User: The target is a DUF2247 family protein from Pseudomonas citronellolis.

Target sequence: MVLDGGFCFSEAPWLGWGDIAYGLEHGFLSPVGVVEYAVEGLSAESPVEEYELACMTGDDASDVRECVGRLAASSAQDIEEAKKSWIFLIFLWVFNNKNKYRDPLGVLRSCMRILIIQSLLLL

Starting nanobody, numbered sequentially: QVQLVESGGGLVQAGGSLRLSCAASGFTGDVKLTAWYRQAPGKEREWVAAISVDEGPTKYADSVKGRFTISRDNAKNTVYLQMNSLKPEDTAVYYCYVKGSGNYWGQGTQVTVSA

Advisor: All structures and binding outcomes here are computed predictions, not measurements.

User: Binder A50 grazes target Y51, and binder P57 rests against target S43 and A44. Which binds more strongly, A50P/P57Q or the starting design?

Advisor: The starting design, by a wide predicted margin. The variant has no reliable placement. Proline may distort the strand at position 50, or losing P57 may loosen CDR2.

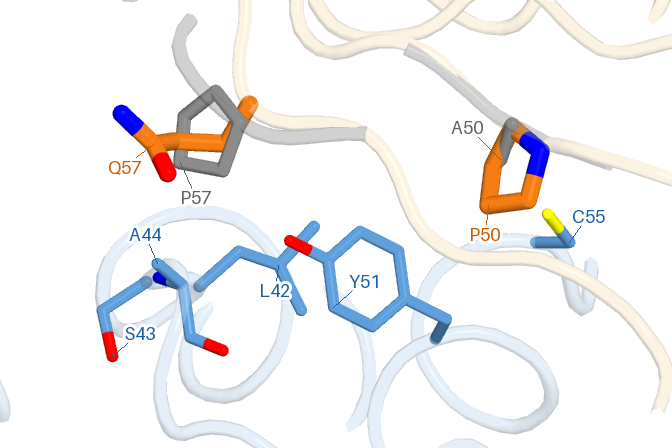
A50P/P57Q overlaid on the earlier pose, with old side chains gray, new ones orange, and target residues, including S43, A44 and Y51, blue. The close-ups each come from a single predicted structure, whose polar contacts are dashed; the discussion ignores those that don't recur across predictions.

User: Binder T28 and S52 make no lasting target contact. How would binding shift with T28I/S52E?

Advisor: It would probably not shift, so the starting design remains the current lead. Binder I28 stays uninvolved, while E52 meets target L42 and hydrogen-bonds to Y51. The cost of stripping water from glutamate may cancel that gain.

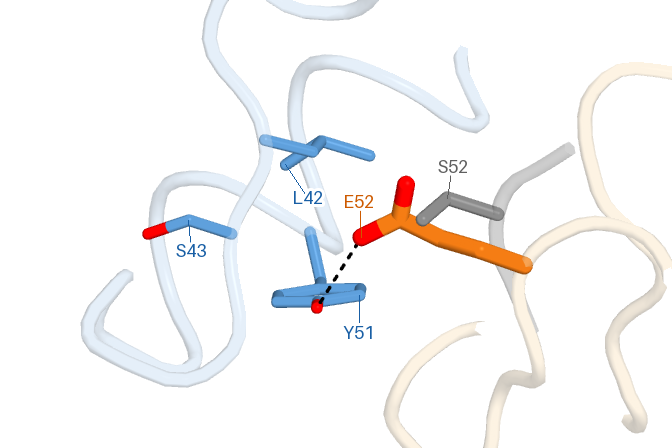
S52E beside target L42, S43 and Y51.

User: I only have budget for variants that improve binding. Does L33T/A50L qualify? Binder L33 lies against target A54 and C55, and binder A50 brushes target Y51.

Advisor: It doesn't; predicted binding drops sharply, and no dependable pose emerges. Threonine may cover the hydrophobic patch poorly, or leucine may crowd position 50.

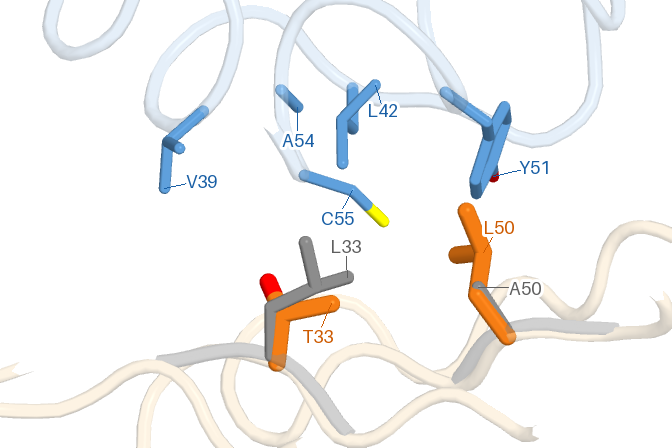
L33T/A50L on the earlier pose, near target Y51, A54 and C55.

User: What happens to affinity with L33F/Y97W? Binder L33 touches target A54 and C55, while binder Y97 leans on C55 and hydrogen-bonds to its backbone.

Advisor: Predicted affinity falls steeply. The new contacts are uncertain, but the space around target C55 may not accommodate both larger side chains.

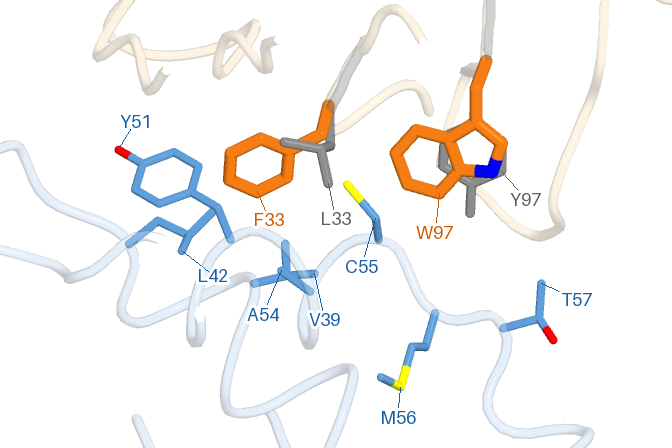
L33F/Y97W on the earlier pose, around target A54, C55 and T57.

User: Does T58I/Y97S weaken or strengthen the association? Binder T58 skims target Y51, and binder Y97 holds target C55.

Advisor: It is predicted to weaken it greatly, leaving no convincing pose. Serine is probably too small to replace the ring against target C55, though T58I could contribute.

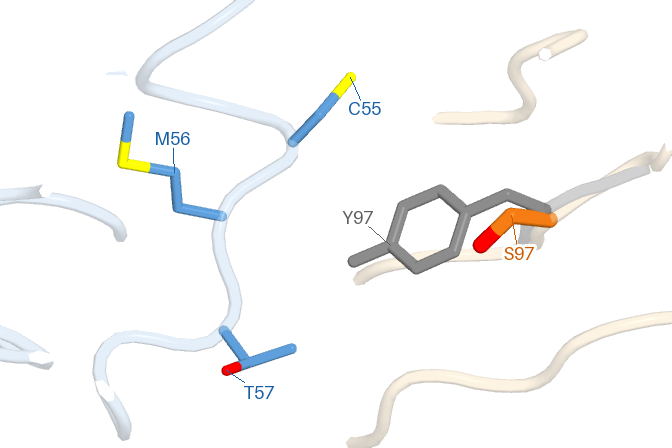
Y97S on the earlier pose, beside target C55, M56 and T57.

User: Rank T58L/K59W against the current lead. Binder T58 grazes target Y51. Binder K59 lies along target V48 and Y51 and hydrogen-bonds to the backbone of A44 and S46.

Advisor: The current lead is predicted to bind far more strongly, and the variant cannot be placed reliably. Lysine offers a flexible hydrocarbon stem and an amine suited to backbone carbonyls, a combination tryptophan probably cannot reproduce.

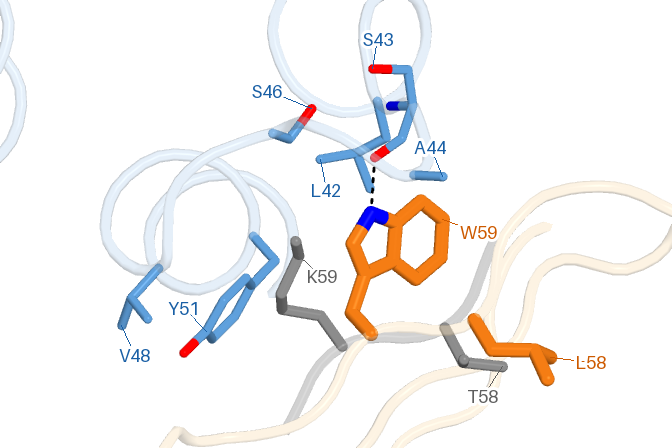
T58L/K59W with target A44, S46, V48 and Y51.

User: How would binding shift with Y97D/K99P? Both binder residues touch target C55, and K99 also meets target V39 and hydrogen-bonds to the M56 backbone.

Advisor: It is expected to weaken. Binder D97 has no stable contact, and P99 keeps only target C55. Binder L33 trades C55 for target L42 and Y51, and binder K59 loses its bond to target A44. A new salt bridge from binder K32 to target E40 apparently cannot compensate.

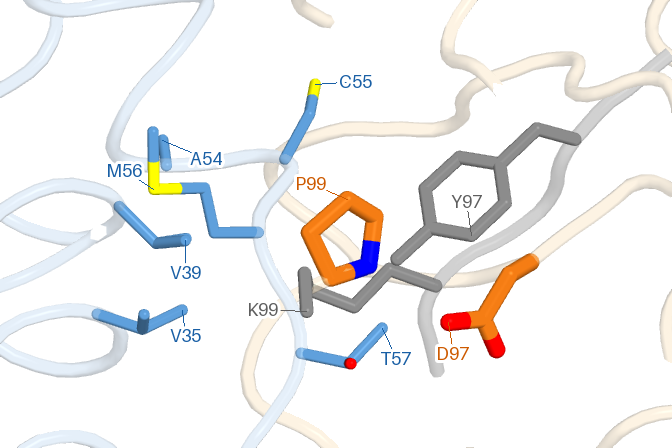
Y97D/K99P near target V39, C55 and M56.

User: Does K32Y/K59L earn a place in my budget? Binder K32 touches target V39, and binder K59 bonds to the target backbone at A44 and S46.

Advisor: No; computed binding goes far down, with no trustworthy pose. Leucine's side chain cannot donate those hydrogen bonds, a plausible cause, though K32Y may share the blame.

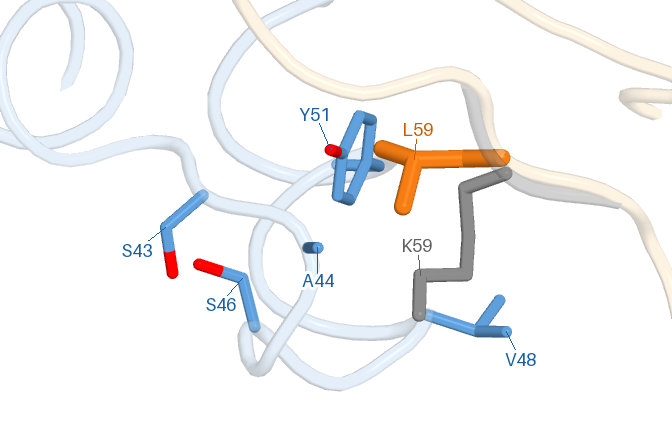
K59L on the earlier pose, near target A44, S46, V48 and Y51.

User: Binder Y97 engages target C55, and binder N103 sits against target T57. What does Y97L/N103R do to affinity?

Advisor: Modelled affinity falls heavily, and the binding geometry is unresolved. Leucine may fit less well than a flat ring, or arginine may be too long beside target T57.

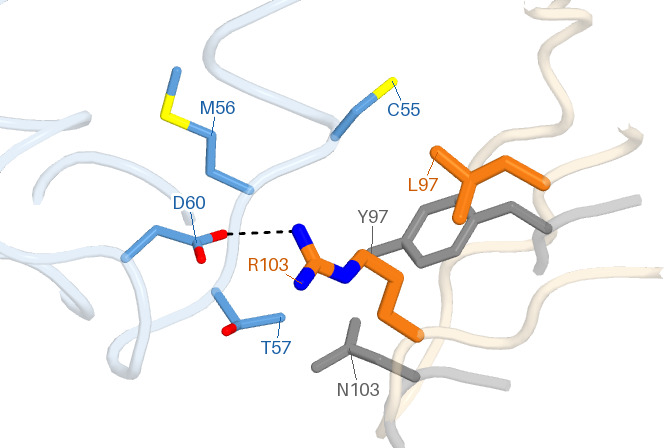
Y97L/N103R with target C55, T57 and D60.

User: Does L33R/P57I strengthen or weaken the association? Binder L33 covers target A54 and C55, and binder P57 meets target S43 and A44.

Advisor: It weakens it severely in the prediction, which yields no clear pose. Burying arginine's charge against a nonpolar patch would be costly, although the effect of P57I cannot be separated.

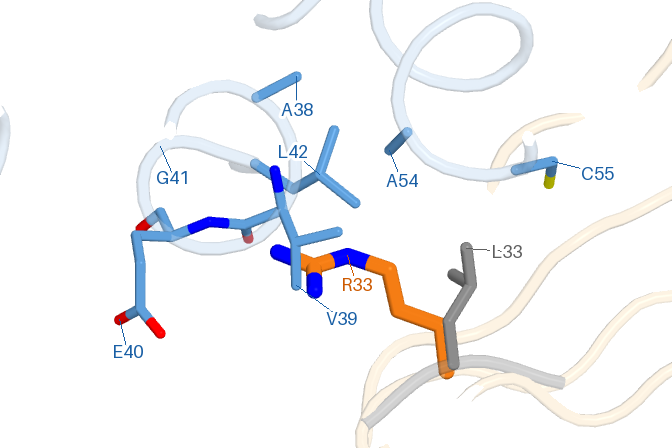
L33R on the earlier pose, near target V39, L42, A54 and C55.

User: Binder L33 and Y97 both press on target C55. Which binds more strongly, L33Y/Y97R or the current lead?

Advisor: The current lead, by a large computed margin. The variant's contacts are undetermined, but both substitutions bring long, polar-tipped side chains to a patch that seems to prefer snug hydrophobic packing.

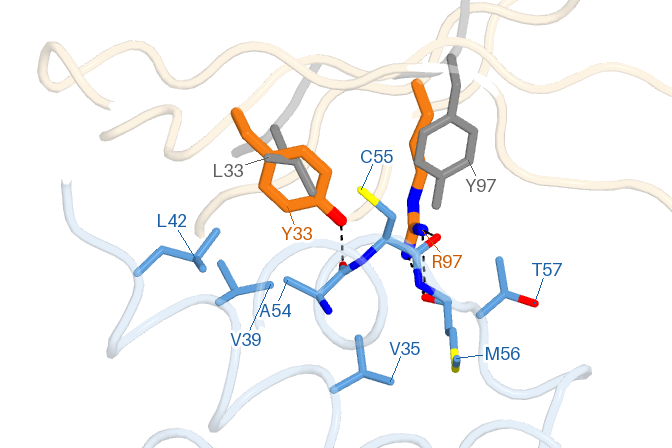
L33Y/Y97R around target V39, A54, C55 and T57.

User: How would binding respond to A35Y/K59W? Binder A35 just reaches target C55, and binder K59 spans target A44, S46, V48 and Y51.

Advisor: It is expected to weaken drastically, with no settled pose. Tryptophan again removes the amine that bonds to the target backbone, and tyrosine may not fit in alanine's space.

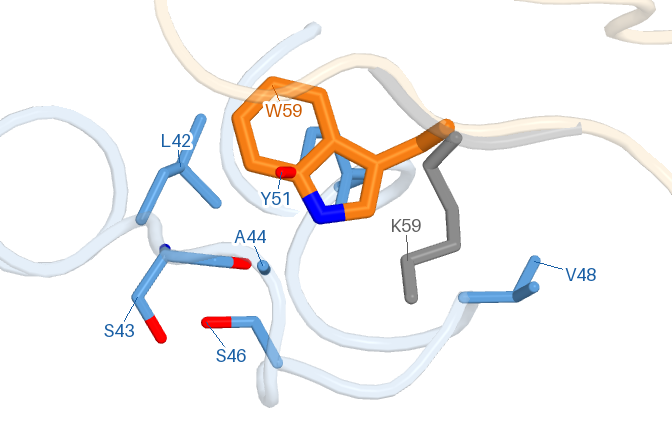
K59W on the earlier pose, beside target A44, S46, V48 and Y51.

User: Does T58D/Y97F qualify for my budget? Binder T58 brushes target Y51, and binder Y97 touches target C55 and bonds to its backbone.

Advisor: It qualifies; predicted binding goes up, and this becomes the current lead. Binder F97 lies against target C55 and T57, while binder D58 has no lasting contact. Binder Y37 now hydrogen-bonds to the C55 backbone, and binder K32 forms a salt bridge with target E40, though binder K59 loses its bond to target A44. Removing the hydroxyl may let Y37 take over the backbone bond while the ring keeps its packing, but neither substitution is tested alone.

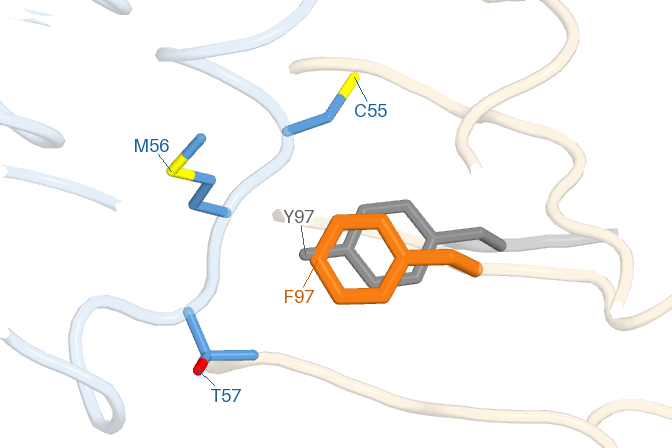
Y97F against target C55, M56 and T57.

User: In this lead, binder S52 grazes target Y51, and binder F97 contacts target C55 and T57. What happens to affinity with S52E/F97Y?

Advisor: Predicted affinity falls sharply. Binder E52 touches target L42, and binder Y97 regains the C55 backbone bond but loses target T57. The hydroxyl may displace the ring. Yet binder E52 and Y97 coexist harmlessly in T28I/S52E, so the contacts don't explain so large a drop.

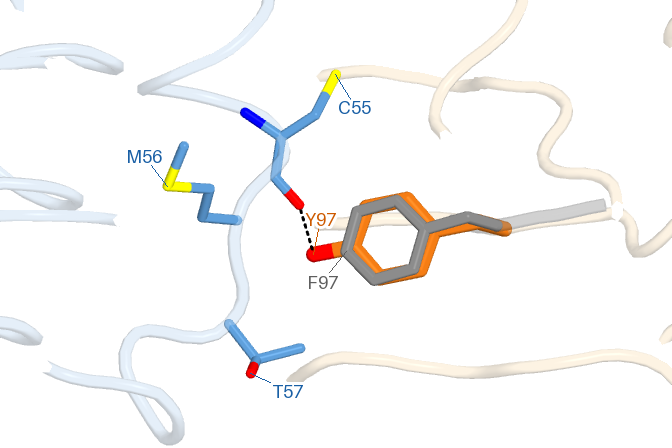
F97Y beside target C55, M56 and T57.

User: Does F97M/N103S weaken or strengthen the association? Both binder residues touch target T57, and F97 also covers target C55.

Advisor: It greatly weakens the modelled association. Binder M97 keeps only C55, and binder S103 makes no stable contact. Binder K99 loses target V39 but bonds to the A54 backbone, while binder L33 and P57 pick up target Y51. Uncovering target T57 plausibly outweighs these additions.

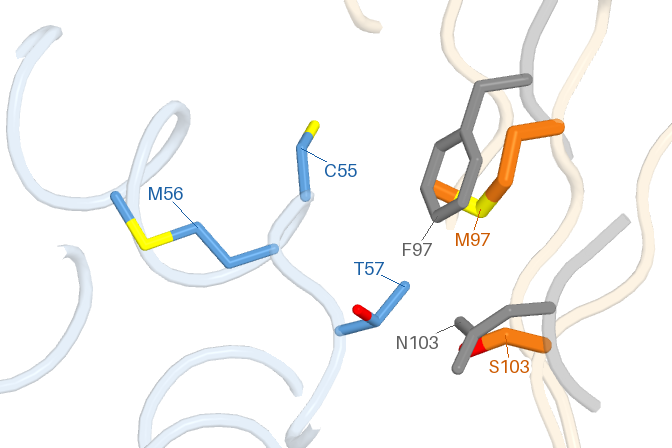
F97M/N103S with target C55, M56 and T57.

User: Rank L33F/K59R against the current lead. Binder L33 meets target A54 and C55; binder K59 lies along target V48 and Y51 and bonds to the S46 backbone.

Advisor: The current lead is predicted to be far stronger, and the variant lacks a credible pose. Both substitutions preserve chemical character while adding bulk, suggesting that shape matters at one or both positions.

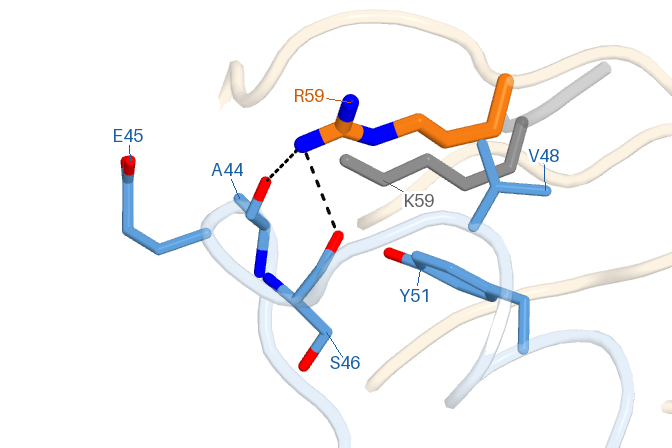
K59R near target A44, S46, V48 and Y51.

User: How would binding shift with P57T/F97N? Binder P57 rests on target A44, and binder F97 on target C55 and T57.

Advisor: It is expected to weaken a great deal. The new threonine touches target Y51, but the asparagine finds no steady partner. Binder L33 slips from target C55 to L42, binder W47 leaves target V48, and binder K32 loses its salt bridge, although binder K99 gains bonds to the target backbone. Losing the ring probably unsettles the surrounding packing.

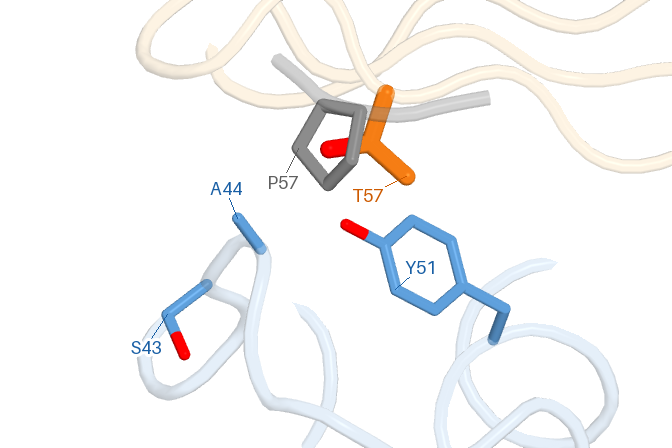
P57T beside target S43, A44 and Y51.

User: Is S52E/P57G worth my budget? Binder S52 skims target Y51, and binder P57 touches target A44.

Advisor: It is; predicted binding goes up, making this the current lead. Binder E52 lies against target L42, and the backbone of binder G57 hydrogen-bonds to target Y51. Binder K59 recovers its bond to target A44, while binder K32 loses its salt bridge. Glycine's flexibility may let CDR2 settle around Y51. The earlier variants containing S52E bring no gain, so the benefit may come from glycine or from the pairing.

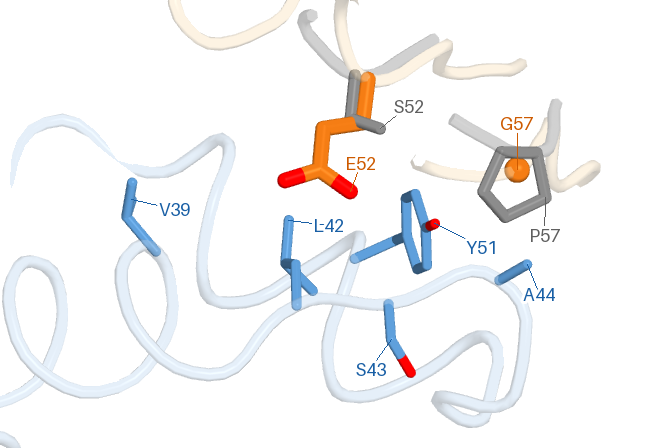
S52E/P57G with target L42, A44 and Y51.

User: What happens to affinity with L33F/A50F? Binder L33 sits against target A54 and C55, and binder A50 lightly touches target Y51 and C55.

Advisor: Computed affinity falls steeply. Binder F33 adds target V39 and L42, and binder F50 meets target L42 and Y51, but the nanobody shifts. Binder K32 loses target V39, binder W47 loses target E52 and C55, and binder E44 approaches the like charge of target D63. The added rings seem to pry established contacts apart.

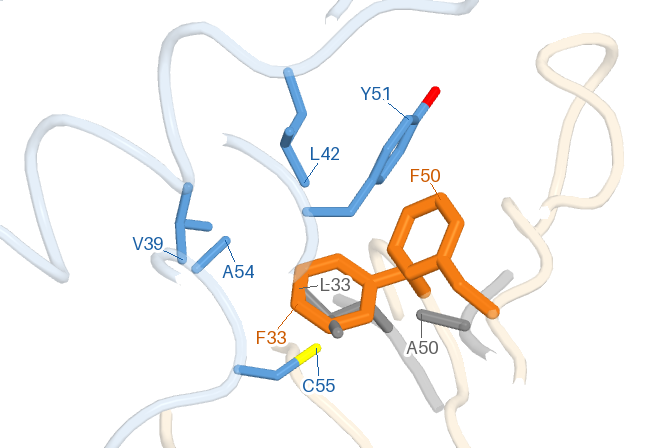
L33F/A50F among target V39, L42, Y51, A54 and C55.

User: Which design is best overall?

Advisor: The one carrying S52E/P57G/T58D/Y97F. It is predicted to bind far better than the start, with moderate confidence in its interface.

Final sequence: QVQLVESGGGLVQAGGSLRLSCAASGFTGDVKLTAWYRQAPGKEREWVAAIEVDEGGDKYADSVKGRFTISRDNAKNTVYLQMNSLKPEDTAVYYCFVKGSGNYWGQGTQVTVSA

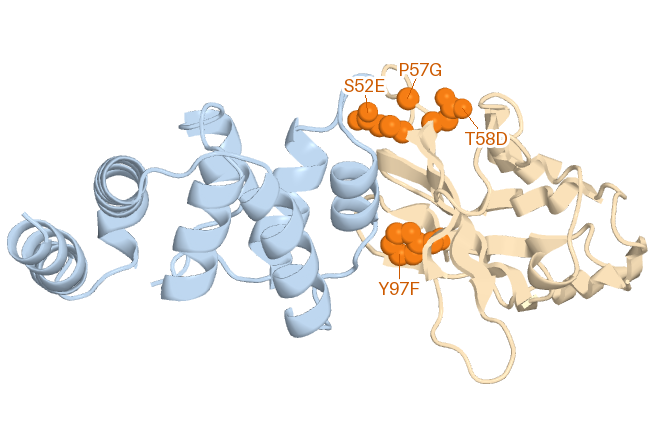
The final complex, with the target pale blue, the binder pale orange and side chains that differ from the start as orange spheres.

User: What does this target want from a binder?

Advisor: The predictions favor close hydrophobic packing around target C55, supported by hydrogen bonds to the target backbone. That means leucine at binder 33 against target A54 and C55, and phenylalanine at binder 97 against target C55 and T57. Binder Y37 and K99 bond to the backbone of target C55 and M56 respectively, while binder K32, W47 and N103 extend the packing.

Around target Y51, they favor lysine at binder 59, reaching the backbone of target A44 and S46, and a small alanine at binder 50. Binder G57 with E52, and D58 with F97, are supported only as pairs.

They disfavor bulky or polar replacements at binder 33, larger residues at 50, replacing K59, and removing or enlarging the ring at 97, though all of this rests on paired substitutions. Added contacts tend not to help predicted binding when they disturb the packing around target C55.